# Side-chain changes in a minibinder against an Alicycliphilus denitrificans cytoplasmic protein

Target sequence: MEIAGCTAQRLRLLLEREMPFGKHRGTVIADLPANYLHWFAREGFPRGEIGQLLALMYEIDHNGLRELLAPLRA

Starting binder sequence: MISEKDIEILEELIKKFEPVKEEDFSEFSEDIKEIVKEIEEYIEKALKAAEEGDEEEFKKIAELLVELIIILVLLVKREKKKAAKASQ

Structure prediction before any mutation:
């Protein structure tokens, strides 16, 4: 269950952090398009925190969970 | 009484949880079973908060449920990949 706490912190960061580079620079990670996330899944996620956030957001979107983030956006 | 919007949030969370709950947990790890138990307990607490009109408590529980259900779905997906590979 300790992993759940770390994942919870990253979930909230998805709603706060912005993409720091690329054609979607400045877009909140949780708002990134599915096809952009899929491109990273195919080509490889960057190392570091941004890569962890992109991978998490990809999995959320891939599993149809994107809309569940709404309670956290408030 | 809580708002219609709050009820809709809880209903959506339960809808995402139902497919996982319907799976046979005999092959799942104890970590997954524990998370399922926690989600069920917090759903009950959310319903109680809704009946009592405690919107602040309901919102806190809803946020926790979002986190737990996302974790559960991702863990179950991992376990299903392992089970499929092992079953040949």
């Amino acid at each position: 269950m300790e992993i759940a706490g770390c994942t919870a912190q990253r979930l909230r960061l998805l709603l706060e952090r912005e993409m720091p580079f690329g054609k979607h620079r400045g877009t909140v990670i949780a708002d990134l398009p599915a096809n952009y996330l899929h491109w990273f899944a195919r080509e490889g996620f960057p190392r570091g925190e941004i890569g962890q956030l992109l991978a998490l957001m990809y999995e959320i979107d891939h599993n149809g969970l994107r809309e569940l983030l709404a309670p956290l956006r408030a | 009484m809580i708002s219609e919007k709050d009820i809709e949030i809880l209903e959506e969370l339960i809808k995402k949880f139902e497919p996982v709950k319907e799976e046979d947990f005999s092959e799942f790890s104890e970590d997954i079973k524990e998370i399922v138990k926690e989600i069920e307990e917090y759903i009950e607490k959310a319903l109680k908060a809704a009946e009592e009109g405690d919107e602040e408590e309901f919102k806190k529980i809803a946020e926790l449920l979002v986190e737990l259900i996302i974790i559960l779905v991702l863990l179950v997906k991992r376990e299903k990949k392992k089970a499929a590979k092992a079953s040949q």

The target was a cytoplasmic protein from Alicycliphilus denitrificans, or possibly one domain of it. Its binding site was largely helical, with a nonpolar surface formed by Leu11, Ile60, Leu65, Leu68, Pro71 and Leu72, bordered by polar residues including Arg12, Glu59 and Asn63. The 88-residue binder laid its third helix along this surface, while its first helix covered the target's Leu68 and Pro71.

All structures and outcomes here came from computational prediction, and real binding may differ. Each variant was built from, and compared with, the best design so far, called the parent sequence. Changes always refer to binder positions.

## E63K + V66A

The first variant, E63K + V66A, scored above the starting design. In the third helix, Lys63 kept the glutamate's contact with the target's Leu72 and also reached Pro71. The smaller Ala66 gave up Leu72 but still touched Pro71. The long lysine chain may have covered this nonpolar patch better, although neither change was tested alone. Both were carried forward.

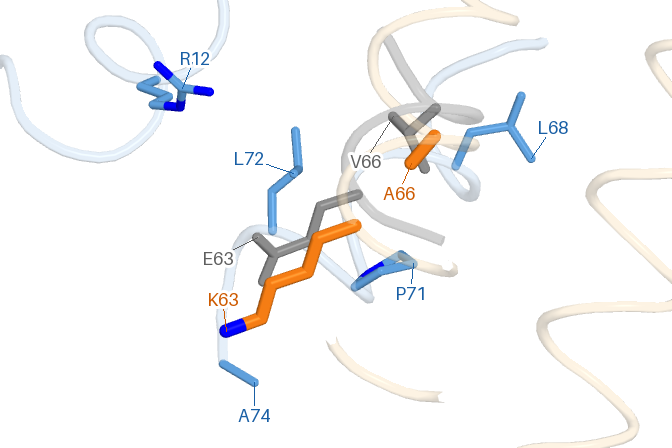
V66A and E63K near the target's Pro71 and Leu72, with old side chains in gray, new ones in orange and target residues in blue. These views use one predicted model apiece and draw its polar contacts as dashes; the description keeps to bonds found in a majority of the models.

## L13D + K63E + E67D

Combining L13D, K63E and E67D gave a far inferior score, and the model could not place the binder reliably. In the parent sequence, Leu13 lay against the target's Leu68, Lys63 covered Pro71 and Leu72, and Glu67 formed a salt bridge with Arg12. Acidic groups beside nonpolar surfaces and the shorter reach of aspartate were plausible liabilities. The variant was discarded.

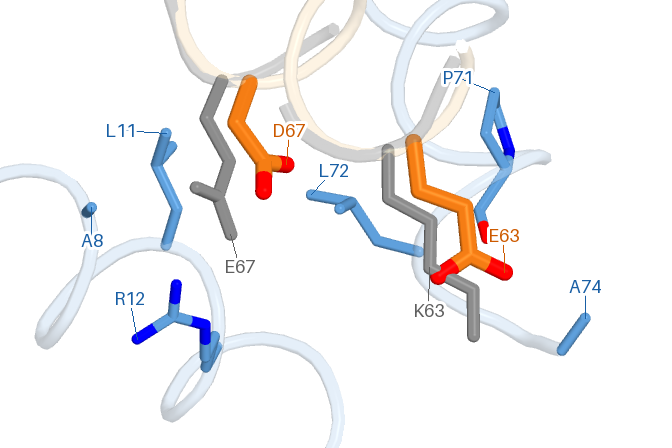
E67D and K63E, laid onto the parent's pose, near the target's Arg12, Pro71 and Leu72.

## E12W + E67V + K77R

E12W + E67V + K77R was expected to be a weaker binder and was set aside. Trp12 removed a like-charge pairing with the target's Glu67 and reached Leu68. Val67 still met the target's Ala8, Leu11 and Leu72 but could not pair with Arg12, while Arg77 only grazed His62 and Asn63. Losing the salt bridge may have outweighed any benefit from tryptophan.

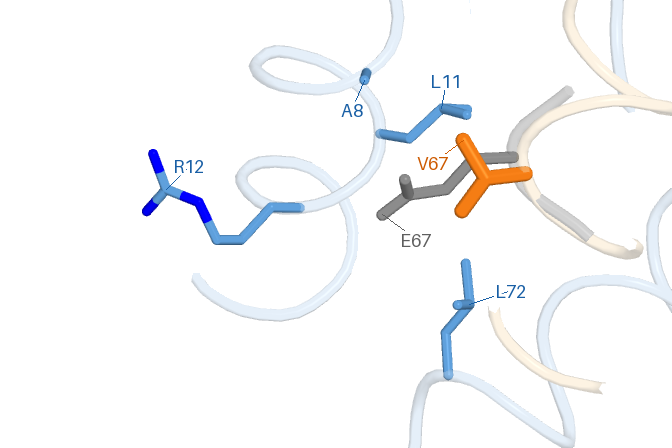
E67V beside the target's Ala8, Leu11, Arg12 and Leu72.

## D31R + I70V + L74R

With D31R + I70V + L74R, the design fell far below the parent sequence, which was retained. Ile70 had touched the target's Leu11, Ile60, Leu65 and Leu68, whereas the shorter valine reached only Leu11. Arg74 gained a salt bridge to the target's Glu59 and a hydrogen bond to Thr7 but left Leu65, and Arg31 lost contact with the target's Met1. The new polar bonds apparently could not replace the nonpolar packing.

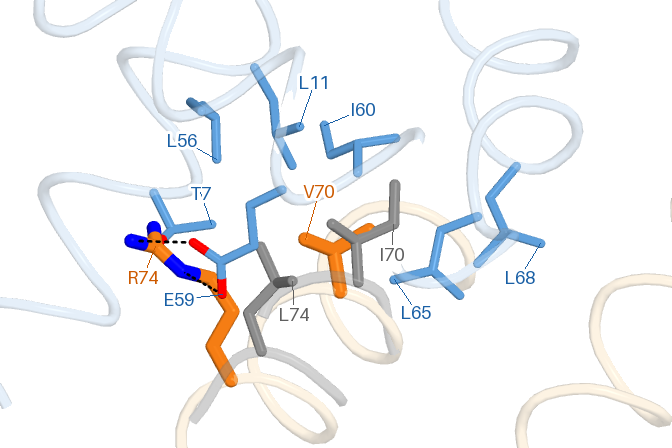
L74R and I70V among the target's Thr7, Leu11, Glu59, Ile60 and Leu65.

## D31E + I69A + L74A

D31E + I69A + L74A was predicted to destabilize the complex greatly and was dropped. No dependable binding arrangement emerged, so only the former contacts offered clues. Asp31 had touched the target's Met1, and Ile69 had merely brushed Leu68. Leu74 had rested on Glu59, Asn63 and Leu65, making its truncation the likeliest cause.

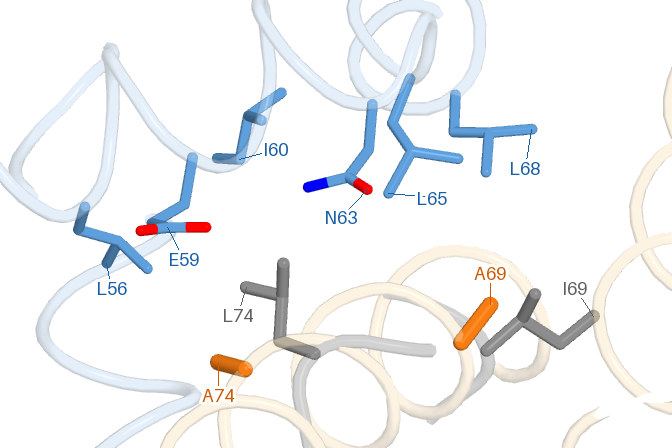
L74A and I69A with the target's Glu59, Asn63, Leu65 and Leu68.

## K21L + A62L

The pair K21L + A62L was superior by the score and entered the parent sequence. Position 21 made no lasting target contact with either residue, and Leu62, like alanine, only skimmed the target's Pro71. The binder's Ile70 did gain a contact with the target's Leu69, but the contacts did not clearly explain the improvement.

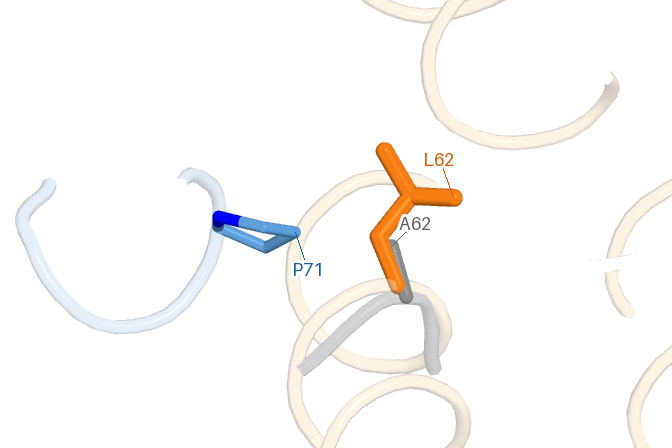
A62L next to the target's Pro71.

## K63M + E67L

K63M + E67L was expected to reduce affinity. Met63 held the target's Pro71 but lost Leu72. Leu67 lay against Ala8, Leu11 and Leu72 at the cost of the salt bridge to Arg12. As with valine, a nonpolar side chain at 67 seemed a poor trade beside the target's arginine. Neither change was kept.

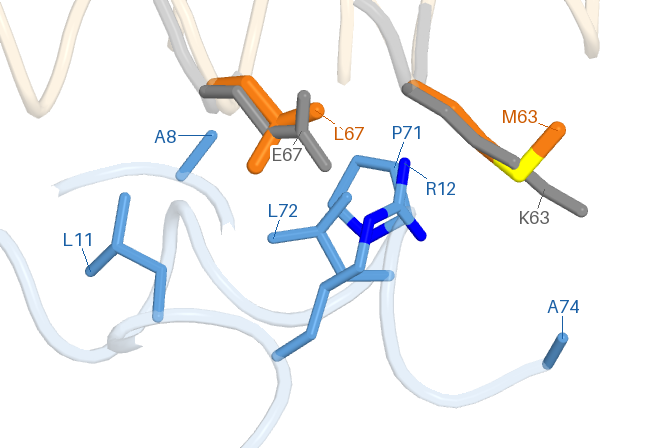
E67L and K63M facing the target's Leu11, Arg12, Pro71 and Leu72.

## E12T + L62M

E12T + L62M scored level with the parent sequence. Thr12 touched the target's Glu67 without the earlier like-charge pairing, Met62 remained marginal at Pro71, and the binder's Ile70 lost the target's Leu69. Removing the repulsion was either of little value or offset elsewhere, and the parent sequence stood.

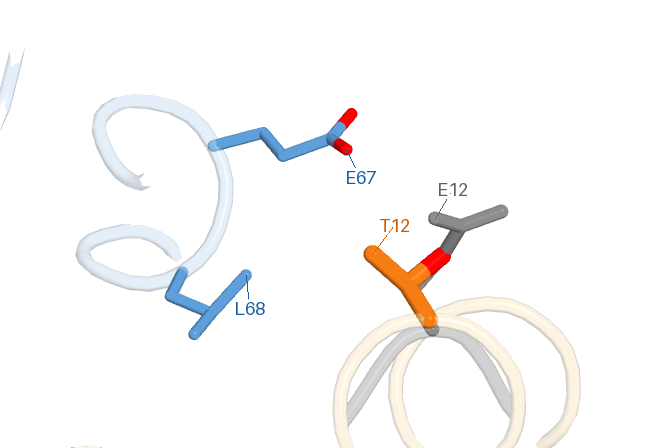
E12T near the target's Glu67 and Leu68.

## I9T + K16R + E67F

The variant I9T + K16R + E67F was inferior by the score and was not adopted. Thr9 preserved the contact with the target's Pro71. Arg16 hydrogen-bonded to the backbone of Asn63 instead of Gly64 and lost Leu65. Phe67 leaned against the target's Arg12 but could not supply a countercharge, again suggesting that packing did not substitute for glutamate.

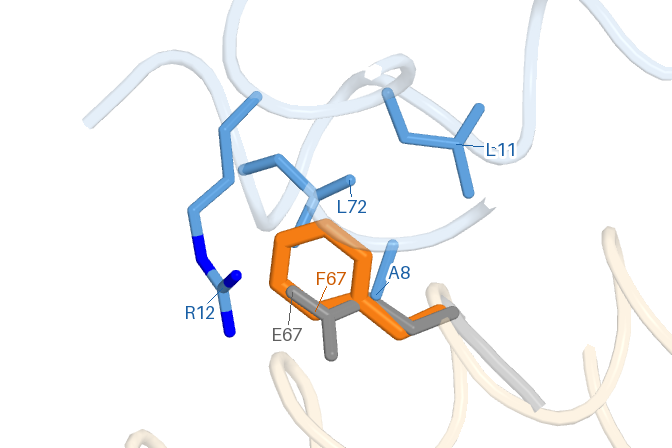
E67F alongside the target's Leu11, Arg12 and Leu72.

## I71V + L74H

A much weaker binder was predicted for I71V + L74H, so the parent sequence remained. Val71 kept isoleucine's contacts with the target's Ala4, Thr7 and Ala8. His74 hydrogen-bonded to Glu59 and touched Thr7 and Leu56, but abandoned Asn63 and Leu65. The binder's Lys16 also lost its backbone hydrogen bond. The evidence pointed mainly to position 74, where a polar ring seemed ill suited to leucine's place.

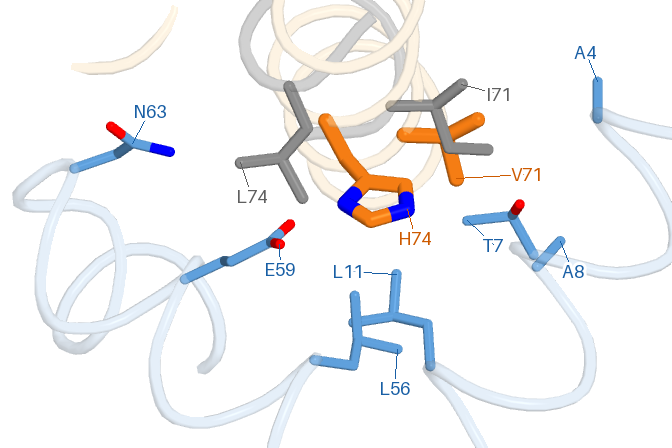
I71V and L74H near the target's Ala4, Thr7, Leu56 and Glu59.

## E8R + L13A + K85A

E8R + L13A + K85A left the score essentially unchanged and was not carried forward. Positions 8 and 85 stayed clear of the target. Ala13 retained only a faint contact with the target's Leu68, which the binder's Lys16 lost and Ala66 gained. A large side chain at 13 therefore appeared dispensable.

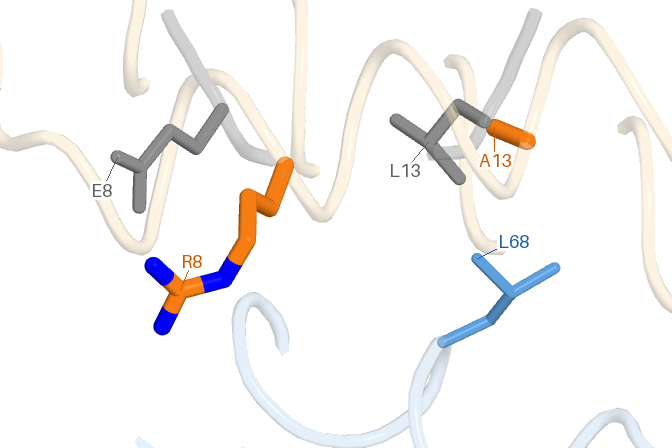
L13A and E8R with the target's Leu68.

## E12H + L13A + L75K

E12H + L13A + L75K was expected to enhance affinity and became the parent sequence. His12 removed the like-charge pairing, rested on the target's Leu68 and hydrogen-bonded to the backbone of Gly64. The binder's Lys16 moved its own hydrogen bond from Gly64 to the backbone of Asn63. Since L13A had appeared in a neutral variant and Lys75 made no stable target contact, histidine was a plausible but unproven source of the gain.

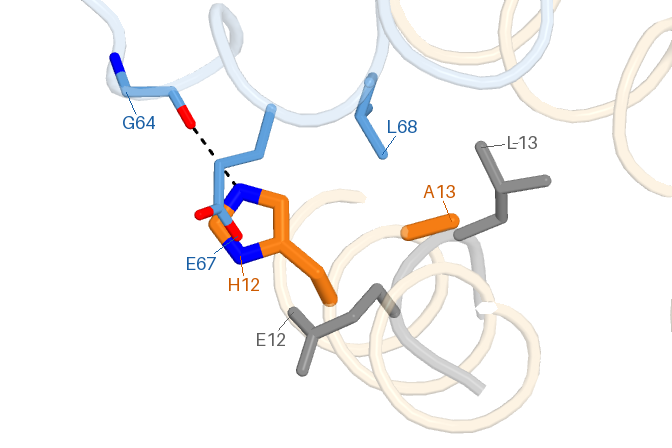
E12H and L13A near the target's Gly64, Glu67 and Leu68.

## L62R + A66I

Introducing L62R + A66I was predicted to destabilize the complex. Arg62 lost the target's Pro71, while Ile66 added Leu72 to its contacts with Leu68 and Pro71. The binder's His12 lost both its hydrogen bond and its contact with Leu68. Extra bulk at 66 may have shifted the binder, consistent with the earlier gain when alanine replaced valine. Both changes were rejected.

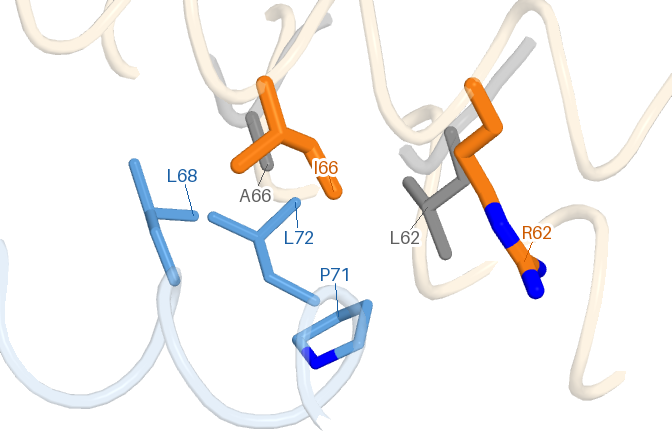
A66I and L62R beside the target's Leu68, Pro71 and Leu72.

## L74K + R78F

L74K + R78F scored far below the parent sequence and went no further. Leu74 had fitted against the target's Cys6, Glu59 and Leu65, but lysine touched only Leu56 and formed no salt bridge with Glu59. Phe78 lost arginine's slight contact with the target's Ala4. Vacating the leucine's position was probably the larger cost.

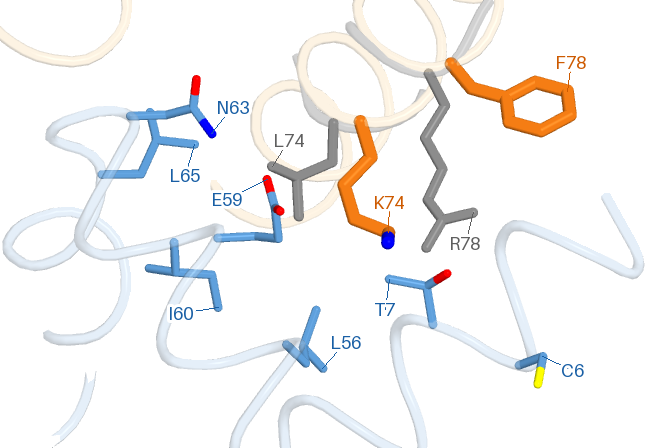
L74K and R78F with the target's Cys6, Leu56, Glu59 and Leu65.

## M1S + A50L + I69T

M1S + A50L + I69T was expected to be a stronger binder, and all three changes were kept. Positions 1 and 50 lay away from the target, and Thr69 touched the target's Leu68 as isoleucine had. The only added contact was between the binder's Lys77 and the target's Asn63. An effect on the binder's own fold was possible, but the contacts left the reason unclear.

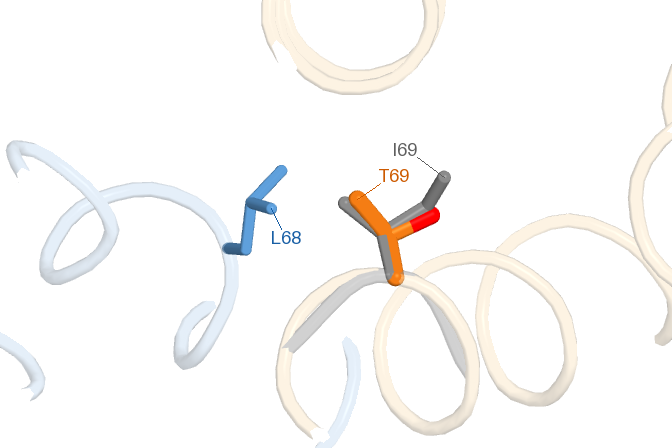
I69T against the target's Leu68.

## L62I + L74K + K77Y

L62I + L74K + K77Y was far inferior by the score and was discarded. Ile62 loosened the contact with the target's Pro71, and Lys74 again exchanged Cys6, Glu59 and Leu65 for Leu56. Tyr77 spread across the target's Glu59, His62 and Asn63, but this broader contact apparently could not compensate for the missing leucine.

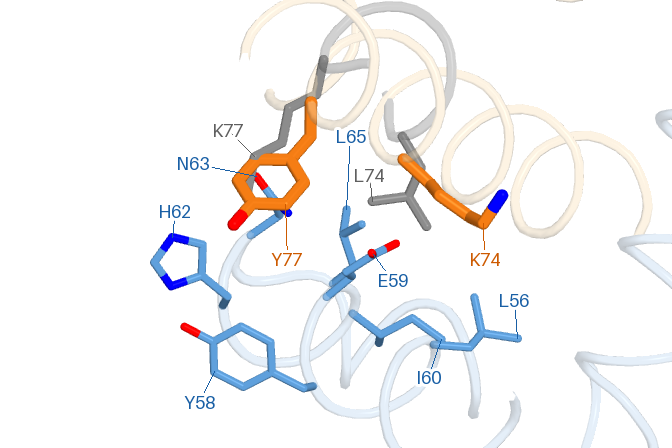
L74K and K77Y near the target's Leu56, Glu59, His62 and Asn63.

## The resulting design and what the target favors

The best design was the variant that introduced M1S + A50L + I69T, and it also carried K21L, E12H, L13A, A62L, E63K, V66A and L75K. It scored far above the starting design, with a confidently predicted interface.

Final binder sequence: SISEKDIEILEHAIKKFEPVLEEDFSEFSEDIKEIVKEIEEYIEKALKALEEGDEEEFKKILKLLAELTIILVLKVKREKKKAAKASQ

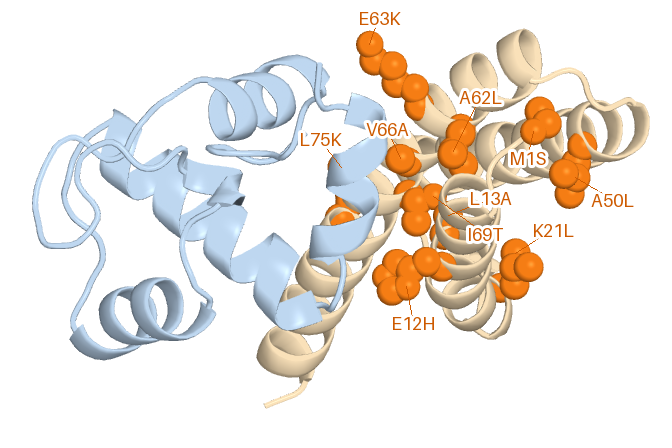
The whole final complex, with the target in pale blue, the binder in pale orange and side chains that differ from the start as orange spheres.

The predictions favored a nonpolar core on the binder's third helix. Ile70 spanned the target's Leu11, Ile60, Leu65, Leu68 and Leu69, while Leu74 met Cys6, Glu59 and Leu65. Every variant replacing Leu74, whether with arginine, alanine, histidine or lysine, scored far lower, although each included other changes.

Glutamate was preferred at binder position 67 over aspartate, valine, leucine and phenylalanine. Its salt bridge to the target's Arg12 was a likely reason, though that bridge was absent from the final model. Around the target's Pro71 and Leu72, the favored binder combination was Leu62, a long Lys63 and a small Ala66. At the rim, the binder's His12 and Lys16 hydrogen-bonded to the target backbone at Gly64 and Asn63, and Arg78 paired with the target's Glu59.

The predictions argued against replacing Leu74 with a polar or small residue and, more tentatively, against shortening Ile70, removing the charge at 67, enlarging Ala66 or placing an acid at 13 or 63.